The target is the hemocin immunity protein.

Target sequence: MPKRTPPKGIAPHNGRELELMLRGDKPMALFAAEPGMDTEDVGDAHFGPIVEEGRILKFSQVDSKTSVEERCYCLPTEEWRCKLSLLIARMCRSEAAFDVFTPNDLARLEGTLLGYSKESVEAFVAHAASLKFLNPSTD

Starting minibinder: RKIKVKGGDKVGIELEDGTVFTAREIAKILIELMEMFKDNEEALEKLEEMFDDLREVLEELDKAAGNDYLLELVDELREARR

Predicted complex (target, then binder):
């Protein structure tokens, strides 16, 4: 199923990740590839050559239950961001992350790792909280 | 515990999937977590519980590196938030 388009002001880097990273304005980008999904639909179609040049580094993992591949790209020296983001994703799937942090805290962490401003992070958190109000226990 | 401490030139931890976090990366993560949640008392309490659970691993990393850096960093971060 394709991703839903976020409300205005939410995730303002969508569609511009590579541009912002090459300018040095974004330290990390994260994409989710479902099995059979085209790279154009994932959003990372143009990263390959840049990774081969060593200008951007790539980390990835596959969720064994869903077969979704999480692809994380970072500027050199920002590897810790990718590694942490992928670790958090694994902890969320096991629910272990929720023993330590609320979903809102994790959203704040992830948004900060991706280089979003505090304003953008809080707008996303408010949006996610409204969705969770409709489904508070489904996680 | 599914974390292994690695010694030698690249002191760090290795997770079950082979991901390695160096001691420097761990320090960055600790600093960023404390700064990010500095105004969230509930999250900071949980972070302190995590620090207690991780203390042995941090000691092993510092021992492998021949210093007390991570333990001192944790102590400084805890004091700074108060």
């Amino acid at each position: 199923m394709p991703k839903r388009t976020p409300p205005k002001g939410i995730a303002p880097h969508n569609g511009r990740e590579l541009e912002l990273m090459l300018r040095g304005d974004k330290p990390m980008a994260l994409f989710a590839a479902e099995p059979g999904m085209d790279t154009e639909d994932v959003g990372d179609a143009h990263f390959g050559p840049i990774v081969e040049e060593g200008r951007i580094l790539k980390f990835s993992q596959v969720d064994s239950k869903t077969s979704v591949e999480e692809r994380c790209y970072c500027l050199p020296t920002e590897e810790w961001r990718c590694k942490l983001s992928l670790l958090i994703a694994r902890m969320c799937r096991s629910e272990a992350a929720f023993d330590v942090f609320t979903p809102n805290d994790l959203a704040r962490l992830e948004g900060t790792l991706l280089g979003y401003s505090k304003e953008s992070v809080e707008a996303f958190v408010a949006h996610a909280a409204s969705l969770k109000f409709l489904n508070p226990s489904t996680d | 515990r599914k974390i292994k401490v690695k010694g030698g030139d690249k002191v760090g931890i290795e997770l079950e999937d082979g991901t390695v976090f160096t001691a420097r990366e761990i320090a960055k993560i600790l600093i960023e977590l404390m700064e990010m949640f500095k105004d969230n008392e509930e999250a900071l309490e949980k972070l302190e519980e995590m620090f207690d659970d991780l203390r042995e691993v941090l000691e092993e990393l510092d021992k492998a590196a021949g210093n007390d850096y991570l333990l001192e960093l944790v102590d400084e971060l805890r004091e700074a938030r108060r």

All structures and binding effects here are computed, not measured, and may be mistaken.

## Step 1: F21V, E32F, L47K

The binder's Phe21 rests against target Lys83, Leu84 and Leu87, its Glu32 against target Trp80, and its Leu47 against target Phe101. Carrying these mutations, it is predicted to bind more weakly than the starting design. No reliable complex emerges. Shrinking Phe21 and charging position 47 could both cost hydrophobic contact.

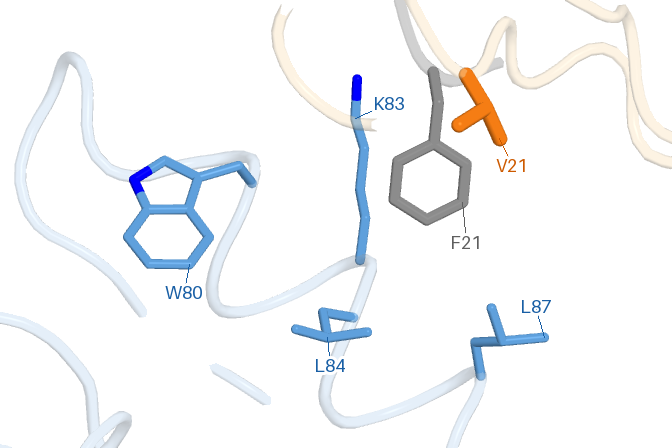
F21V overlaid on the earlier pose, with the old side chain gray, the new one orange, and target Trp80, Lys83, Leu84 and Leu87 blue. Dashes in these pictures mark polar contacts in a single prediction; the discussion ignores those that don't recur across predictions.

## Step 2: M36F, F37I

In the binder's first helix, Met36 touches target Leu109 and Thr112, while Phe37 meets target Phe101 and Asp105. Per the model, this pair probably impairs recognition. The binder's placement becomes uncertain, perhaps because a rigid ring crowds position 36 or isoleucine cannot cover Phe37's patch.

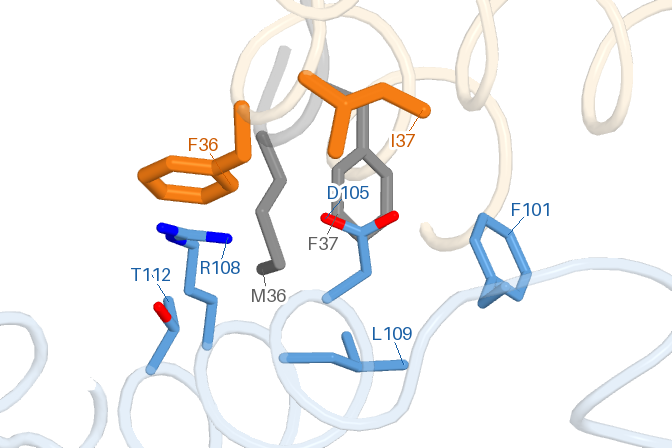
M36F and F37I overlaid near target Phe101, Asp105 and Leu109.

## Step 3: D17L, L33F

Binder loop residue Asp17 forms a salt bridge with target Arg90, and Leu33, in the first helix, contacts target Leu109. For predicted binding, these mutations are detrimental. There is no dependable pose to inspect, but losing the charge pair is a plausible cause.

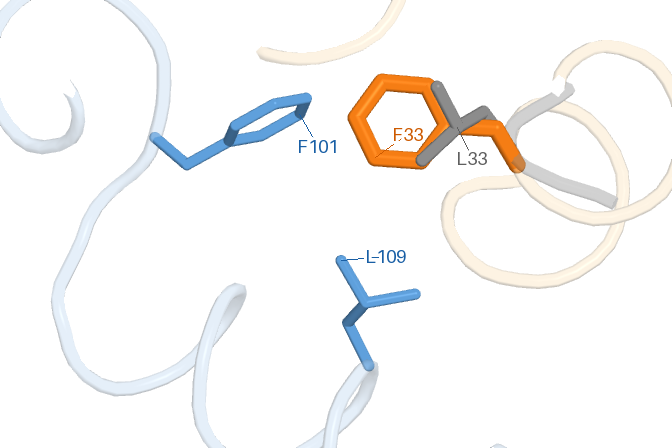
L33F overlaid near target Phe101 and Leu109.

## Step 4: K6L, I29V, M34L

The binder's Ile29 sits against target Trp80 and Leu84, while its Lys6 and Met34 make no lasting target contact. The variant outperforms the starting design in the prediction and becomes the best design so far. Val29 keeps both partners with one carbon fewer, so the contacts don't explain the gain.

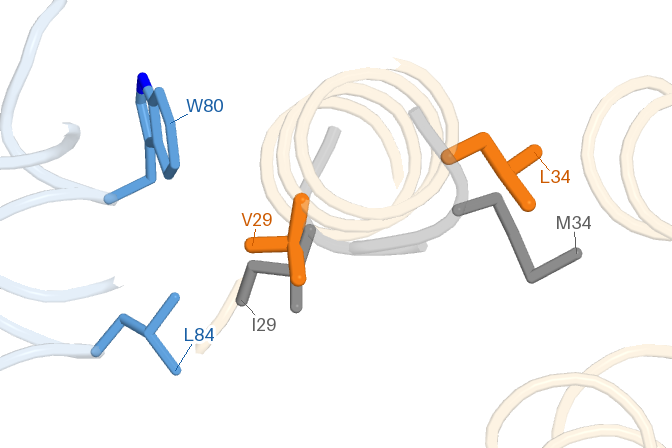
I29V and M34L with target Trp80 and Leu84.

## Step 5: L15S, T19Q, V20D, E25F

Binder Leu15 touches target Leu87. Target Lys83 meets the binder's Thr19, the Val20 backbone and, through a salt bridge, Glu25. Thr19 also hydrogen-bonds to target Arg90. Together, the mutations give a severely compromised predicted affinity. No clear binding mode remains, plausibly because a hydrophobic contact and a salt bridge go at once.

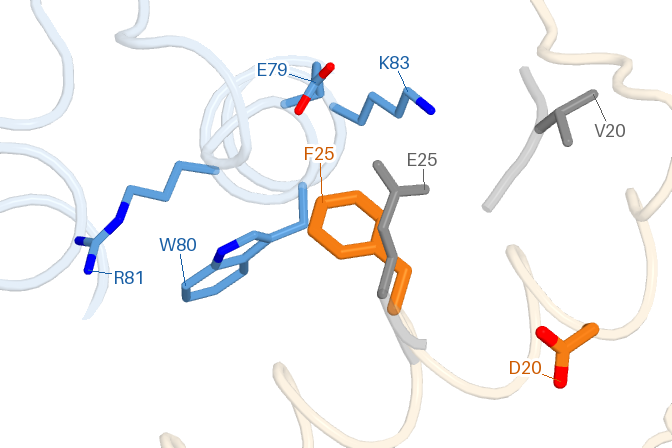
E25F and V20D overlaid near target Trp80 and Lys83.

## Step 6: E32A, L33F, M36I, N67R

Along the binder's first helix, Glu32 touches target Trp80 and Thr112, Leu33 target Leu109, and Met36 target Leu109 and Thr112. Its loop residue Asn67 has no steady partner. With these mutations, the binder is predicted to be much stronger, making it the best design so far.

Ala32 keeps target Trp80, Phe33 spans target Phe101 and Leu109, and Ile36 meets target Arg108 and Leu109. Arg67 gains no contact, and binder Glu25 stops packing against target Lys83 but keeps the salt bridge. The larger ring at 33 may fill the hydrophobic surface better. However, L33F also appeared in the losing step 3, and no single mutation can take the credit.

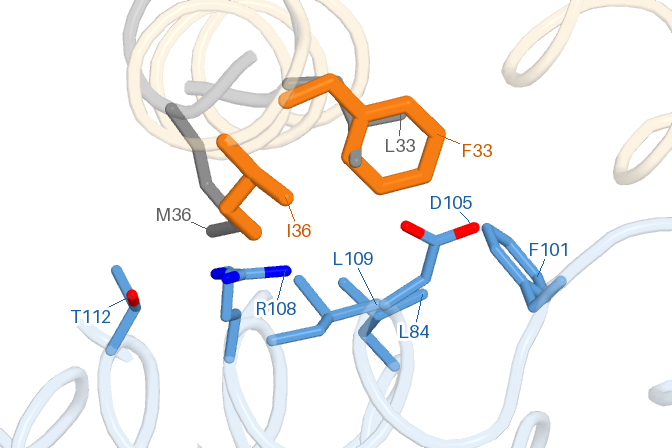
M36I and L33F with target Phe101, Arg108 and Leu109.

## Step 7: E25F, K28A, F37Y, M50E

Binder Glu25 pairs with target Lys83, Lys28 touches target Trp80 and the Thr77 backbone, and Phe37 meets target Phe101 and Asp105. Met50, in the second helix, lies against target Leu84, Leu87, Ile88, Met91 and Phe101. The model suggests this set greatly impairs recognition. It finds no convincing pose. Burying a carboxylate among Met50's nonpolar partners is one likely cost.

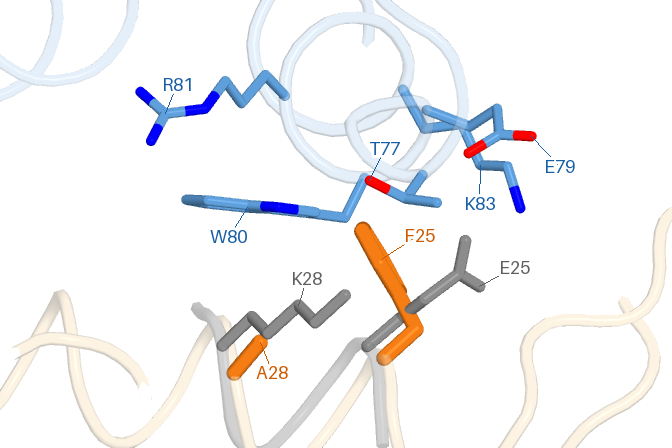
E25F and K28A overlaid near target Thr77, Trp80 and Lys83.

## Step 8: T19D, V20E, I36F, K46F

The binder's strand residues Thr19 and Val20 engage target Lys83, Ile36 meets target Arg108 and Leu109, and Lys46 hydrogen-bonds to the backbone of target Val100. For computed binding, the combination is highly detrimental. The complex is unresolved, though a ring at 36 may be too bulky, as suspected in step 2.

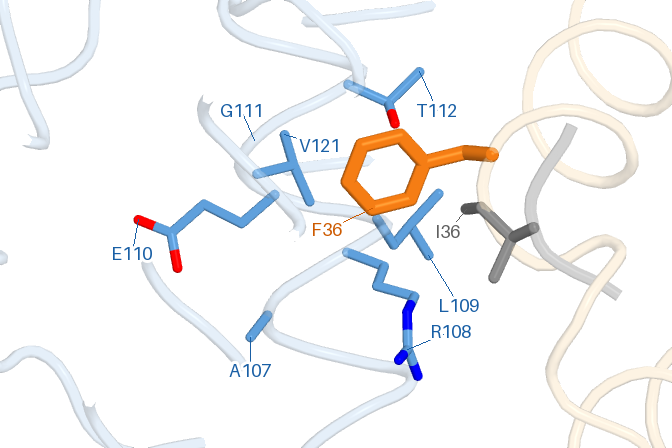
I36F overlaid near target Arg108, Leu109 and Thr112.

## Step 9: E25D, V29I, I36M, F37L

These conservative mutations lie along the binder's first helix, where Glu25 and Val29 cover target Trp80, Lys83 and Leu84, and Ile36 and Phe37 cover target Phe101, Asp105, Arg108 and Leu109. In the prediction, the variant underperforms the best design so far by a wide margin.

Asp25 retains the salt bridge, and Ile29 and Met36 resume their original contacts. Leu37, however, has no stable partner, and binder Phe33 loses target Phe101, although binder Phe21 gains target Leu87. Lost aromatic packing around Phe101 seems the likeliest reason.

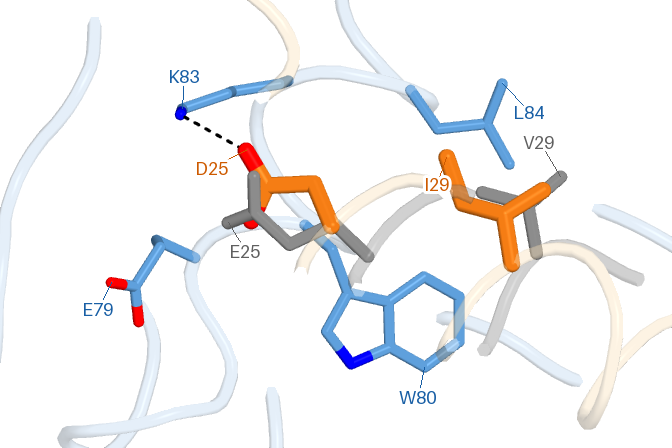
E25D and V29I with target Trp80, Lys83 and Leu84.

## Step 10: F21W, E25L, I36D, K46N

Binder Phe21 and Glu25 both contact target Lys83, Ile36 lies on target Arg108 and Leu109, and Lys46 on target Val100. Introducing these mutations sharply reduces the expected affinity. With no trustworthy pose, the suspects are the missing salt bridge and a charge beside the nonpolar Leu109.

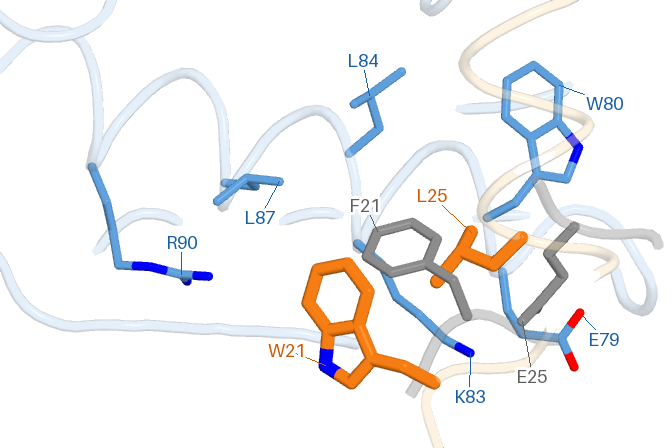
F21W and E25L overlaid near target Trp80, Lys83 and Leu87.

## Step 11: D17I, E25L

The binder's Asp17 and Glu25 pair with target Arg90 and Lys83, respectively. Carrying both mutations, it is predicted to bind far more weakly. It no longer docks reliably. Neither aliphatic replacement can balance a positive charge, which suggests that at least one bridge matters.

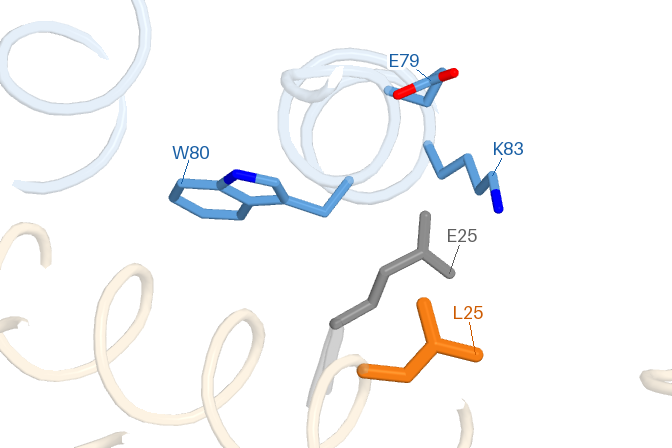
E25L overlaid near target Glu79, Trp80 and Lys83.

## Step 12: V20I, E25D, I36K, F37L

Binder Val20 and Glu25 hold target Lys83, Ile36 touches target Arg108 and Leu109, and Phe37 target Phe101 and Asp105. Per the model, recognition probably suffers badly. The pose is uncertain, but Lys36 could repel target Arg108, and the ring at 37 is again missing.

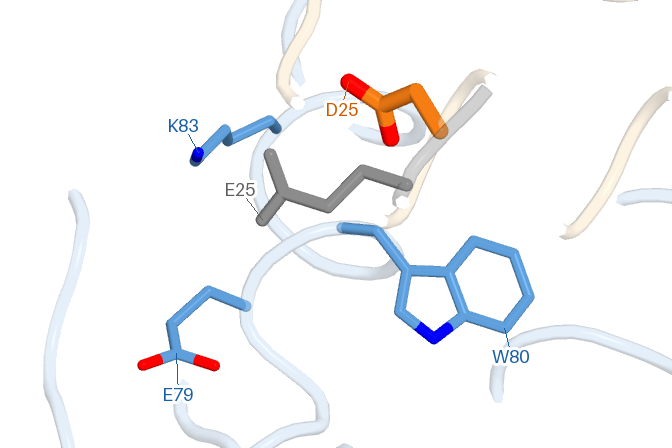
E25D overlaid near target Glu79, Trp80 and Lys83.

## Step 13: A65L, E72D

Ala65 and Glu72, in the binder's second and third helices, have no consistent target contact. For predicted binding, the pair is about neutral, so the step 6 design stays. Binder Phe21 picks up target Leu87, but neither new side chain engages the target, which fits the result.

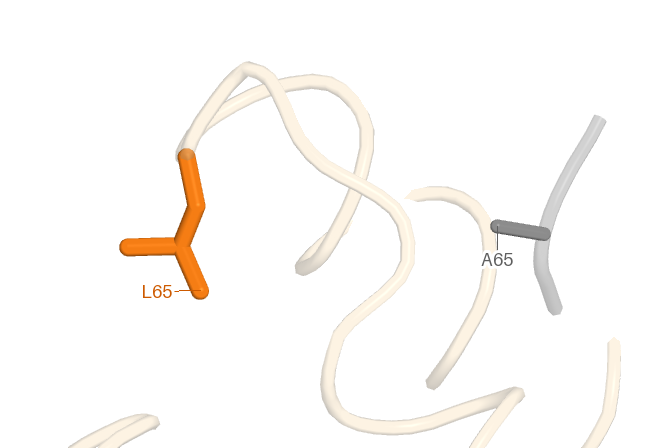
A65L with the old binder overlaid on the new pose and no target residue nearby.

## Step 14: A65L, L77F

Neither Ala65 nor Leu77, in the binder's second and third helices, steadily touches the target. The binder bearing these mutations outperforms the best design so far in the model and replaces it. The new residues also stay off the target, so contacts don't explain this. Since A65L appeared in the neutral step 13, Phe77 may help, perhaps through packing within the binder, though E72D could have masked a benefit there.

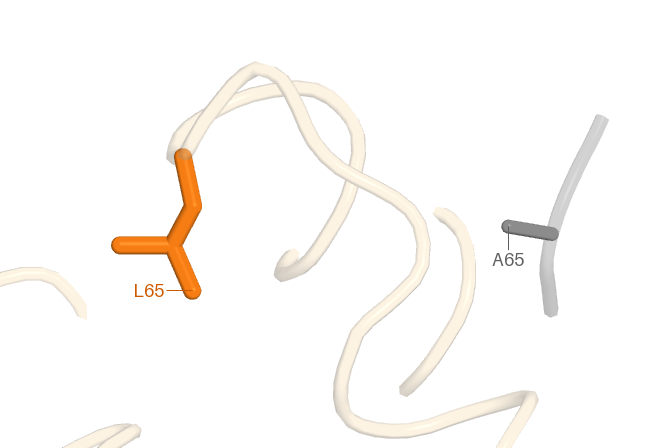
A65L, old binder laid onto the new pose, with no target residue in range.

## Step 15: E25W, K28Y, E35D, K46Y

Binder Glu25 and Lys28 lie against target Trp80 and bond to target Lys83 and Thr77, respectively. Its Lys46 touches target Val100, and Glu35 has no regular partner. These mutations leave the computed affinity heavily compromised. No pose is well supported, and the large rings may crowd Trp80 while removing polar bonds.

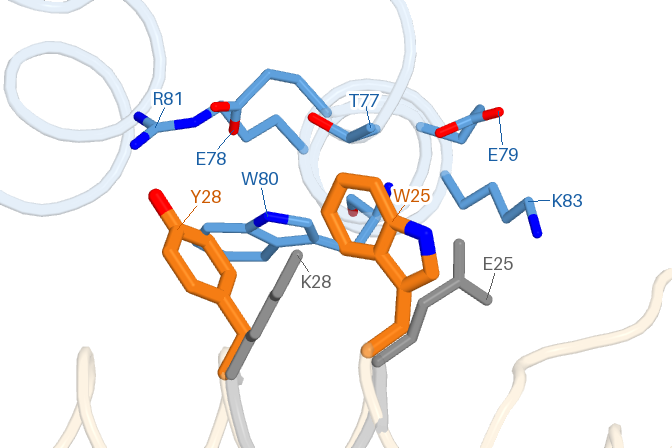
E25W and K28Y overlaid near target Thr77, Trp80 and Lys83.

## Step 16: T19Q, V20Y, E35Y, F37W

The binder's Thr19 and Val20 meet target Lys83, its Glu35 is unpartnered, and its Phe37 rests on target Phe101 and Asp105. With this set, binding is expected to be much weaker. The model cannot place the binder firmly. Tryptophan may be too large at 37, or the strand changes may disturb the fit around Lys83.

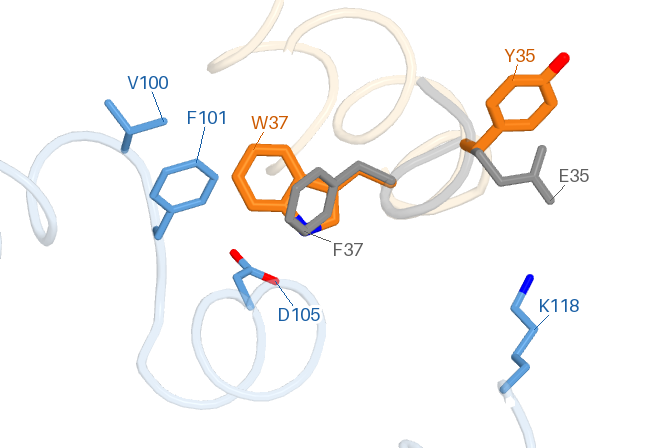
F37W and E35Y overlaid near target Phe101, Asp105 and Lys118.

## Step 17: I36Y, F37H, N40P, K46E

Binder Ile36 now touches target Leu109 and Thr112, Phe37 target Phe101 and Asp105, and Lys46 target Val100, while Asn40 hydrogen-bonds to target Asp105. According to the model, these mutations probably damage recognition severely. The bound arrangement is unclear, but proline cannot donate that hydrogen bond, and histidine is a more polar partner for Phe101.

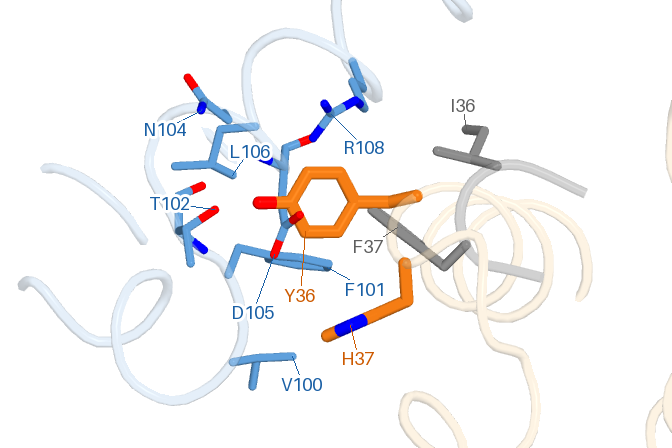
I36Y and F37H overlaid near target Phe101, Asp105 and Arg108.

## The overall best design

The step 14 design carries K6L, I29V, E32A, L33F, M34L, M36I, A65L, N67R and L77F. Its modelled interface is well defined, and it is predicted to bind far better than the start.

Final sequence: RKIKVLGGDKVGIELEDGTVFTAREIAKVLIAFLEIFKDNEEALEKLEEMFDDLREVLEELDKALGRDYLLELVDEFREARR

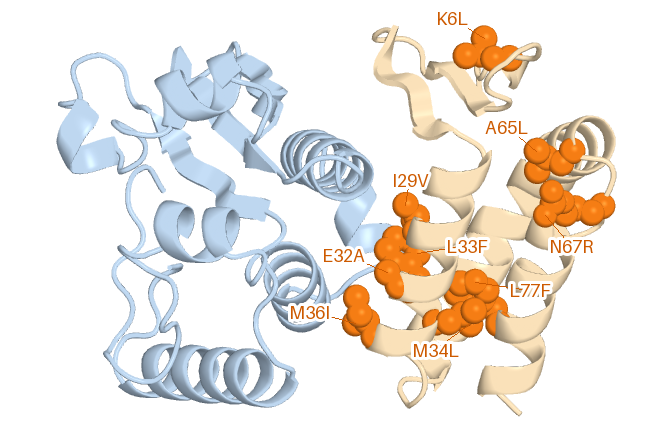
The final complex, target pale blue and binder pale orange, with mutated side chains as orange spheres.

The predictions favor a hydrophobic face on the binder's first helix: compact Val29 and Ala32 against target Trp80, phenylalanines at 33 and 37 around target Phe101, and aliphatic Ile36 on target Leu109. Binder positions 15, 21, 47 and 50 are best left nonpolar. Around that face, the favored binder keeps Asp17 and Glu25 for target Arg90 and Lys83, the Val20 backbone bond to Lys83, Asn40 for target Asp105, and Lys28 and Lys46 beside target Trp80 and Val100.

Every mutation came in a group, so individual preferences are inferred. Still, the predictions argue against removing the two acids, putting rings or charges at 36, replacing Phe37, or adding charge to the hydrophobic face.